Interviewer: An aspartate sits beside a patch of leucines and alanine on a helical face of our target, a HEPN domain-containing protein from Saganbacteria. The binder is a nanobody.

The target reads: MNENDVKEWLMLATHDLDTAKLLIKEKGHADIIIYHLHQAIEKMLKALLIKADKPIEKTHFLDKLLTLALANYPSLSEISDLILAINLYLPKLRYPSGDKISFDEAVTTFDHFQTIEKVIRKLV

The starting design reads: EVQLQASGGGLVQAGGSLRLSCAASRSIRDMPILGWYRQAPGKQRELVASILIDGALIYPDSVKGRFAISRDNAENTVYLQMNSLKPEDTAVYYCNTIDKKRRKFWGQGTQVTVSS

Modelled complex:
Amino acid sequence: MNENDVKEWLMLATHDLDTAKLLIKEKGHADIIIYHLHQAIEKMLKALLIKADKPIEKTHFLDKLLTLALANYPSLSEISDLILAINLYLPKLRYPSGDKISFDEAVTTFDHFQTIEKVIRKLV
Amino acid sequence: EVQLQASGGGLVQAGGSLRLSCAASRSIRDMPILGWYRQAPGKQRELVASILIDGALIYPDSVKGRFAISRDNAENTVYLQMNSLKPEDTAVYYCNTIDKKRRKFWGQGTQVTVSS
């Protein structure tokens, strides 16, 4: 286990979280708010895998990272649906889709993120 | 608001099979997440299977290869096929969904008991 690598991934996750918070305060674009929340969760899940001495998948898909992390962190089970719901935004965050993400969806996603964060931070 | 009702539980011997059903009160066609969870006495509720609207199927290692989630949009029903059951699969099984507005809904559970 490399404690410095775990701390670095968590620091990068915090940078994304702080960006999402600023954008919520300033009524920023919902897709960009959710983009940073997705990035924060991705980085937190990667930090958990490093803590468990597992190889890091080069993937942005939270469902793949979640499945790998569940092997060592069964308490993630209770918030799996919240992680999977954020994962489903991924195509809309990177490609035009015609569908608009509302600011209310971004706020709801942030609330889900806070629940996810509380669980993950207890594990690191 | 979605009402979910899980059924099909019961007593089964180890090695046996059961199929659980979860009937939804409205269309499941556009539900982003449909899932099954279980809770044994004294333990946390844990993920058993999820089917995502994009077709992805999620199974933890403890059930992978033995359980299969599926959906029938015409019947507004989600299924869990459980094969090669073990005593450690004994639990109350719950279905859940997250709707388009990201609101979370749980069904009432169905008891599955696997005897050795």

How should we read the edits?

Designer: Structures and outcomes are all computed, not measured, with each edit's effect inferred from the modelled interface. Numbering is sequential, not an antibody scheme. Edited residues are the nanobody's, and those they touch, including that aspartate, Asp81, are the target's. Each step is compared with the working design, the best so far.

Interviewer: In CDR2, Leu52 rests on Leu84 and Leu88. What does Leu52Thr do?

Designer: Predicted affinity holds steady. Threonine only grazes Leu88, so full leucine packing seems dispensable here. We keep leucine.

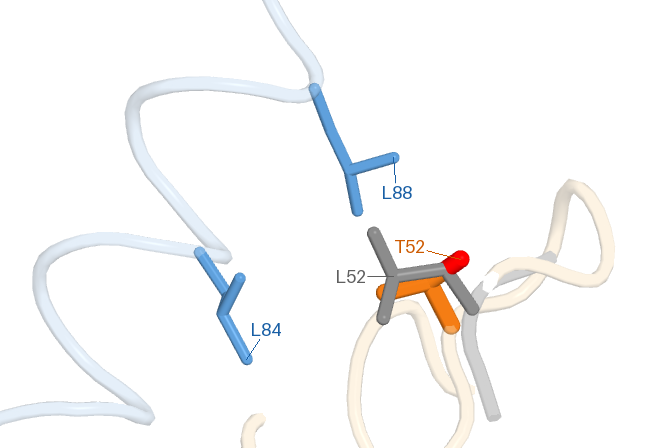
Leu52Thr near Leu84 and Leu88, with the old side chain gray, the new one orange and target residues blue. Only one of the repeated predictions is pictured each time, with dashes for its possible hydrogen bonds; only those that persist from model to model count as bonds in the text.

Interviewer: Arg102 in CDR3 lies against Tyr89 and makes a backbone hydrogen bond with His112. And Arg102Phe?

Designer: The predicted effect is neutral, so arginine stays. The ring keeps that bond and packs against Ala85, Ile86, Tyr89 and His112, but the wider contact brings no evident gain.

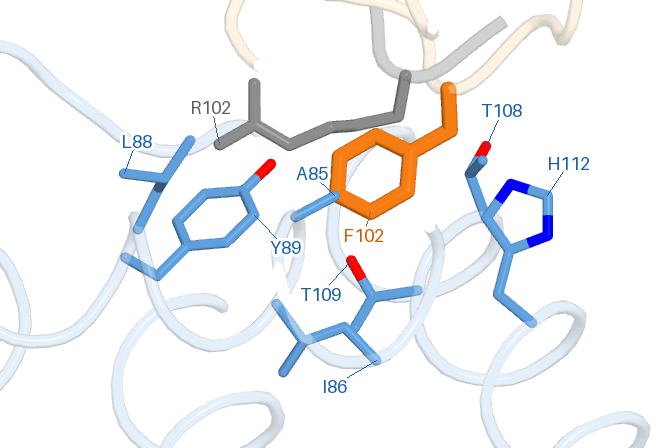
Arg102Phe among Ala85, Ile86, Tyr89 and His112.

Interviewer: Pro32 in CDR1 just brushes Leu88. What about Pro32Ile?

Designer: It comes out level in the prediction, although isoleucine settles against Ala85 and Leu88. Proline remains.

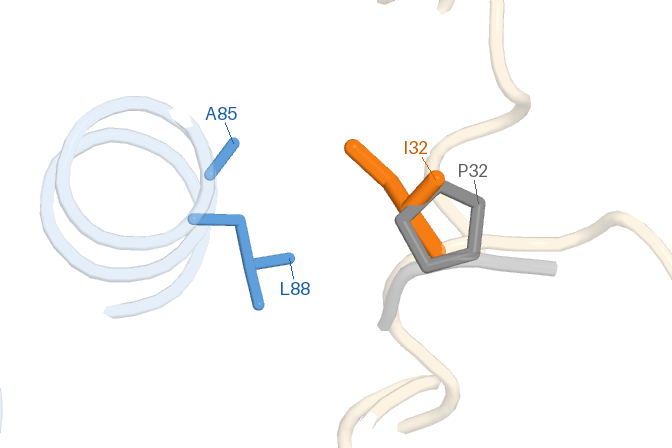
Pro32Ile beside Ala85 and Leu88.

Interviewer: Asn96Ser changes a CDR3 residue that hydrogen-bonds to Asp81.

Designer: Predicted binding is about the same, and the edit is dropped. Serine hardly reaches Asp81, but the nanobody's Tyr37 gains a hydrogen bond to it, perhaps compensating.

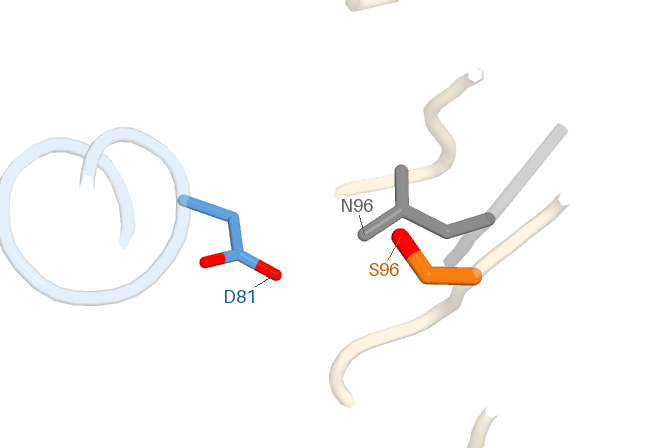
Asn96Ser next to Asp81.

Interviewer: Next is Leu52Val+Ile98Val+Arg102Thr. Ile98 packs against Asp81 and Ala85, Leu52 against the two leucines, and Arg102 against Tyr89.

Designer: That is predicted to bind worse. Thr102 touches Ala85 and Tyr89 and retains the backbone bond, but both valines barely reach the target. Thinner packing may be the cause, though no single edit can be blamed.

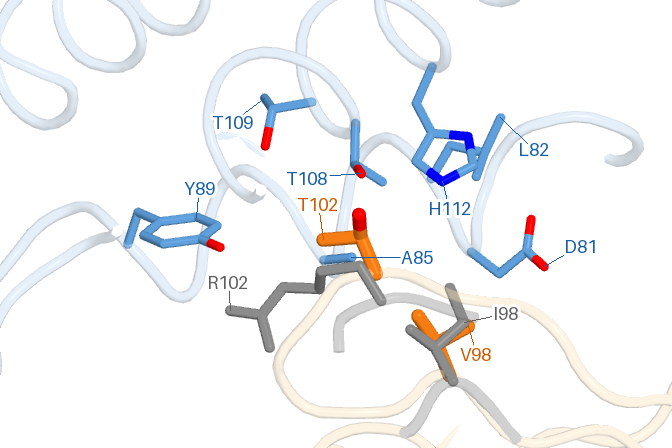
Arg102Thr and Ile98Val with Asp81, Ala85, Tyr89 and His112.

Interviewer: What of Pro32Thr+Ser50Lys+Ile98Arg? Pro32 skims Leu88, Ser50 skims Leu84, and Ile98 covers Asp81 and Ala85.

Designer: Predicted affinity falls sharply, and no reliable binding arrangement emerges. Two long, charged side chains may be hard to accommodate against this largely nonpolar patch, even with Asp81 nearby.

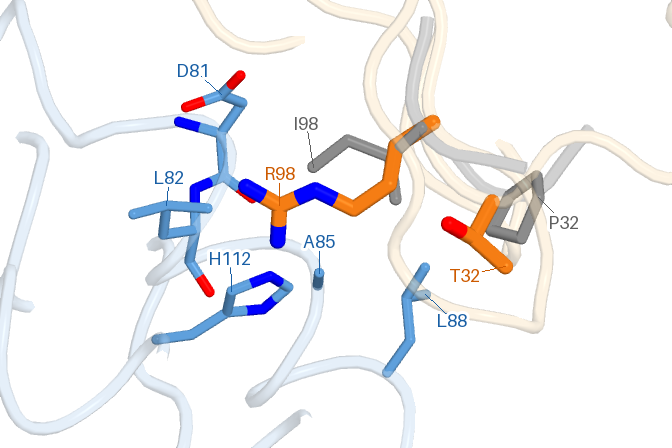
Ile98Arg and Pro32Thr overlaid on the earlier pose, near Asp81, Ala85 and Leu88.

Interviewer: Ile33 in CDR1 contacts Leu84, Ala85 and Leu88. How does Ile33Lys fare?

Designer: It is computed to be strongly unfavorable, leaving the docking uncertain. Lysine probably has to shed water to enter that hydrophobic patch, with little in return.

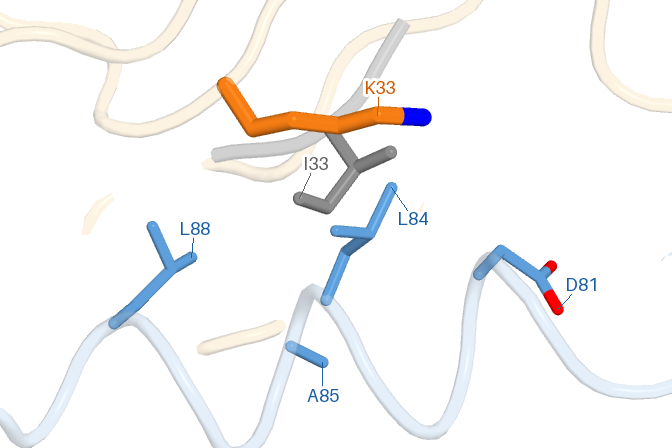
Ile33Lys with Asp81, Leu84, Ala85 and Leu88.

Interviewer: Lys104 in CDR3 lies along Asp81 and forms a salt bridge with it. What happens with Lys104Gly?

Designer: The predicted effect is heavily negative, with no dependable pose. Glycine removes both the charge pairing and the packing, and may loosen the loop, so this lysine looks like an anchor.

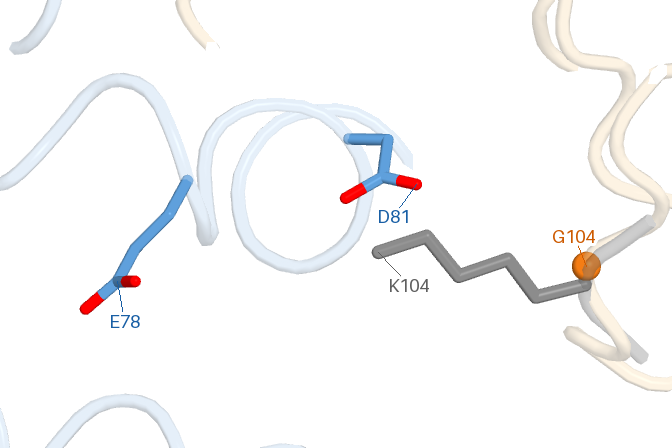
Lys104Gly overlaid on the earlier pose, beside Glu78 and Asp81.

Interviewer: Leu52Gly+Asp54Phe+Ile58Met is all in CDR2. Leu52 meets both leucines, Asp54 grazes Leu88, and Ile58 rests on Asp63 and Leu84.

Designer: It comes out far behind in the prediction and cannot be placed with confidence. Changing both CDR2 contacts with Leu84 could be responsible, but the edits aren't separable.

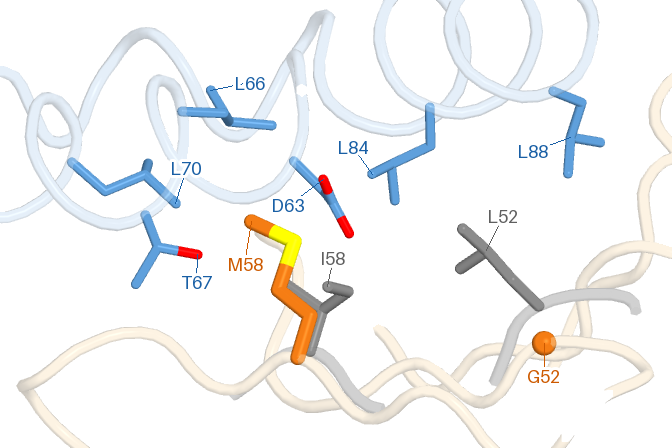
Ile58Met and Leu52Gly near Asp63, Leu84 and Leu88.

Interviewer: And Ile33Leu+Leu52Tyr+Ile58Gly? All three original residues touch Leu84.

Designer: This is predicted to bind much worse, without a convincing pose. The cluster around Leu84 may not tolerate so much reshaping, with a ring added in one place and a side chain removed in another.

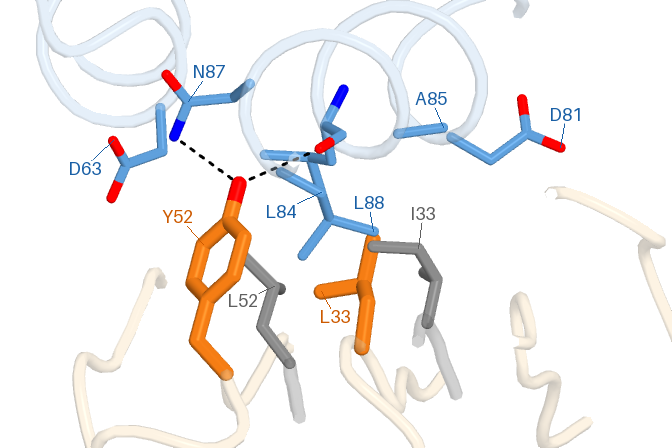
Ile33Leu and Leu52Tyr around Leu84, Ala85 and Leu88.

Interviewer: Now Ile33Val+Ala56Glu+Arg102Phe. Ile33 sits on the hydrophobic patch, Ala56 barely meets Asp63, and Arg102 contacts Tyr89 and His112.

Designer: Predicted affinity rises substantially, and this becomes the working design. Val33 packs against Asp81, Leu84 and Ala85, while Phe102 spans Ala85, Ile86, Tyr89, Thr108 and His112. The nanobody's Lys104 gains a hydrogen bond to the backbone of Glu78. Glu56 puts a like charge near Asp63, which hardly explains a gain. Since Arg102Phe alone is neutral, the benefit presumably comes from the other edits or the combination.

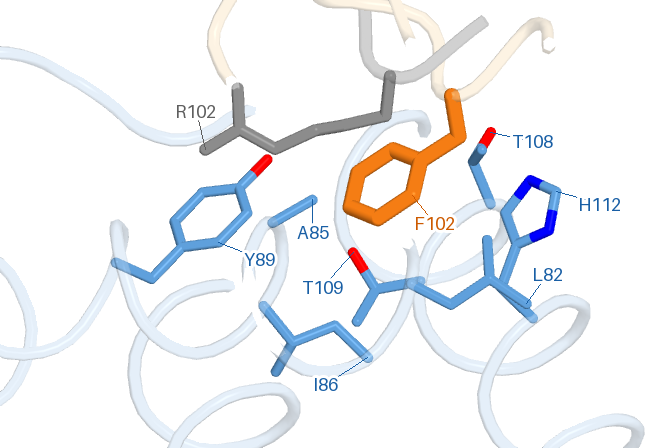
Arg102Phe with Ala85, Ile86, Tyr89, Thr108 and His112.

Interviewer: On that background, Asp54 still only brushes Leu88. What does Asp54Trp do?

Designer: The edit is computed to be unfavorable. Tryptophan packs against Leu88 and Pro91, but the nanobody's Val33 loses contact with Asp81 and its Lys104 loses the bond to Glu78. The bulky ring may nudge the binder out of position.

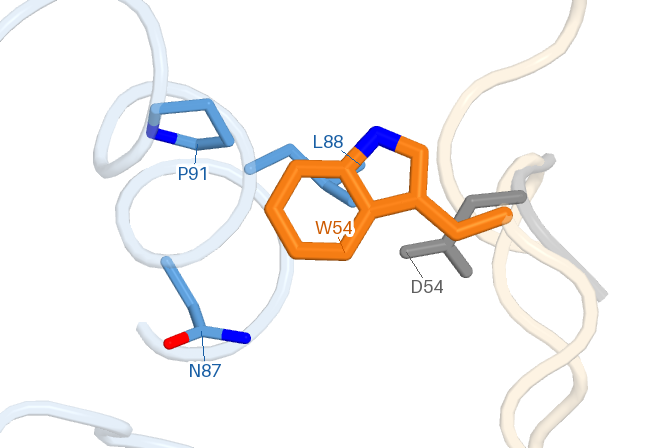
Asp54Trp near Leu88 and Pro91.

Interviewer: Consider Ser50Met+Leu52Ile+Ile58Tyr. Ser50 grazes Leu84, Leu52 lies on both leucines, and Ile58 touches Asp63 and Leu84.

Designer: Predicted binding drops steeply, and the placement is unreliable. Methionine and tyrosine both add bulk near Leu84, so crowding is plausible.

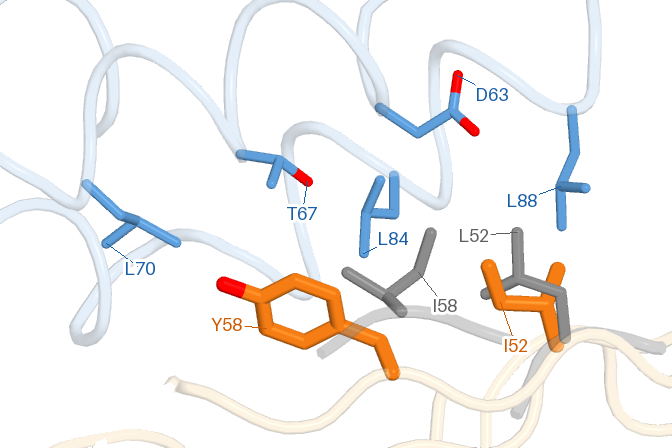
Ile58Tyr and Leu52Ile with Asp63, Leu84 and Leu88.

Interviewer: How about Ser50Gly+Asn96Gln+Phe102Tyr? Ser50 is near Leu84, Asn96 bonds to Asp81, and Phe102 lies between Ile86 and His112.

Designer: The prediction puts it far behind, with no settled pose. A longer amide or an added hydroxyl might fit poorly, but there are no trustworthy contacts to tell us.

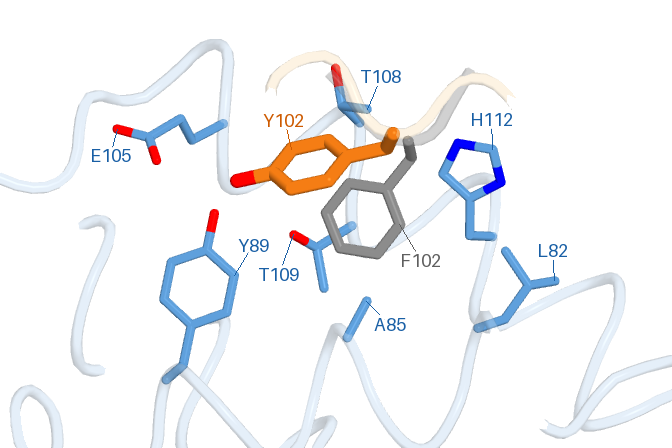
Phe102Tyr overlaid on the earlier pose, near Ala85, Tyr89 and His112.

Interviewer: Tyr59Gly+Asn96Gly+Phe102Trp replaces a faint contact with Thr67, the hydrogen bond to Asp81, and that same phenylalanine.

Designer: It is computed to be very unfavorable. Trp102 packs broadly and hydrogen-bonds to Tyr89 and Thr109, but Gly96 has no steady contact and Gly59 only skims Leu70. The binder shifts: its Leu52 and Ile53 leave Leu88, and its Leu47 loses a backbone bond to Ser77. Those losses may outweigh the local gains.

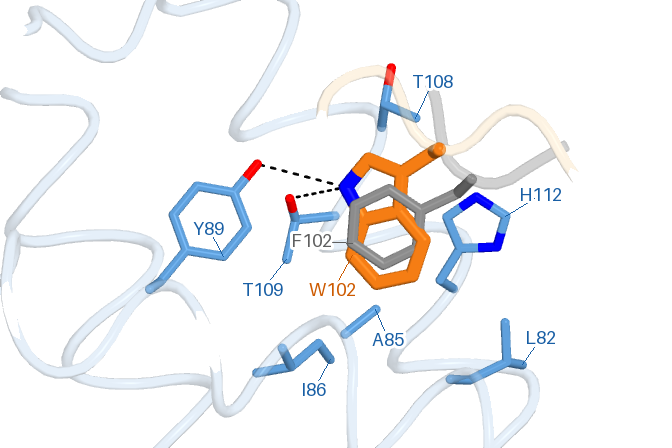
Phe102Trp among Leu82, Tyr89, Thr109 and His112.

Interviewer: Ile98 now touches Asp81, Leu82 and Ala85. What about Ile98Leu?

Designer: The predicted effect is positive, and the edit joins the working design. Leucine packs against Asp81 and Leu82 but not Ala85, while the nanobody's Phe102 lets go of Tyr89 and Thr108. The contacts don't explain the gain, though leucine's later branch point may fit more comfortably.

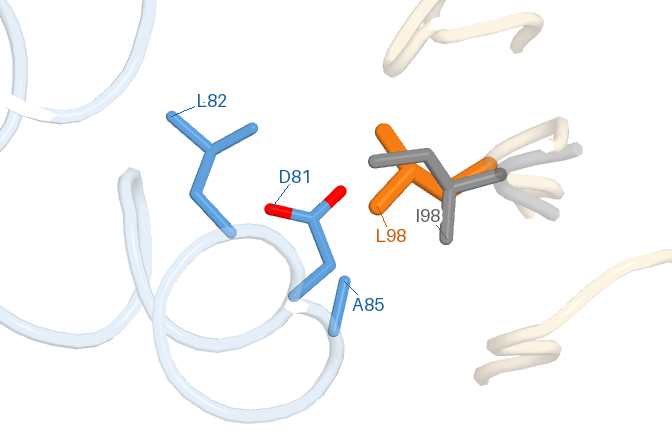
Ile98Leu with Asp81, Leu82 and Ala85.

Interviewer: Asp54 now rests against Leu88. And Asp54Asn?

Designer: Predicted affinity is essentially unchanged, so aspartate stays. Asparagine makes the same contact, suggesting that charge matters little here.

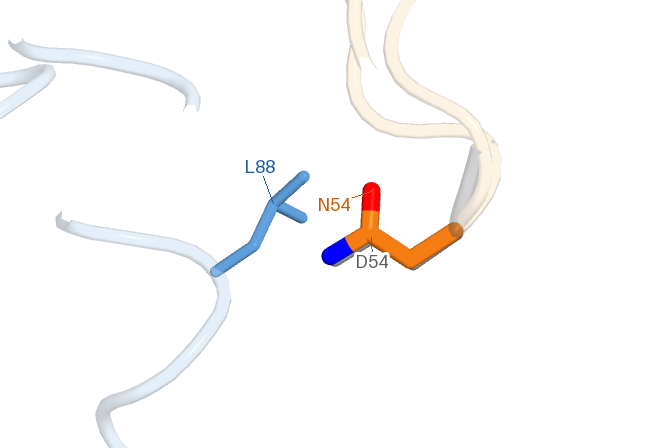
Asp54Asn beside Leu88.

Interviewer: Which design is best overall?

Designer: The one carrying Ile33Val+Ala56Glu+Ile98Leu+Arg102Phe. It has a confidently modelled interface and is predicted to bind far better than the start.

Its sequence is: EVQLQASGGGLVQAGGSLRLSCAASRSIRDMPVLGWYRQAPGKQRELVASILIDGELIYPDSVKGRFAISRDNAENTVYLQMNSLKPEDTAVYYCNTLDKKFRKFWGQGTQVTVSS

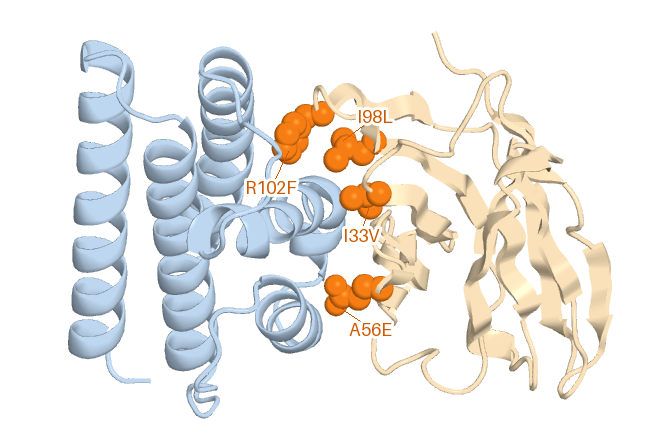
The final complex, with the target pale blue, the binder pale orange and the changed side chains as orange spheres.

Interviewer: What does this target want from a binder?

Designer: The predictions favor polar partners for Asp81, surrounded by moderately sized hydrophobic side chains. On the nanobody, Lys104 supplies the salt bridge and Asn96 a hydrogen bond, though serine is tolerated there. Val33, Leu52, Ile53 and Ile58 cover the patch formed by the target's Leu84, Ala85 and Leu88. Leucine at binder position 98 suits Asp81 and Leu82, and phenylalanine at 102 fits against Ile86 and His112, without helping on its own.

The predictions argue against lysine at 33, glycine at 104 and tryptophan at 54. Combinations that reshape several side chains around the target's Leu84 also fare badly. Extra contact is not enough, and a larger side chain is a poor trade when the rest of the interface loses its hold.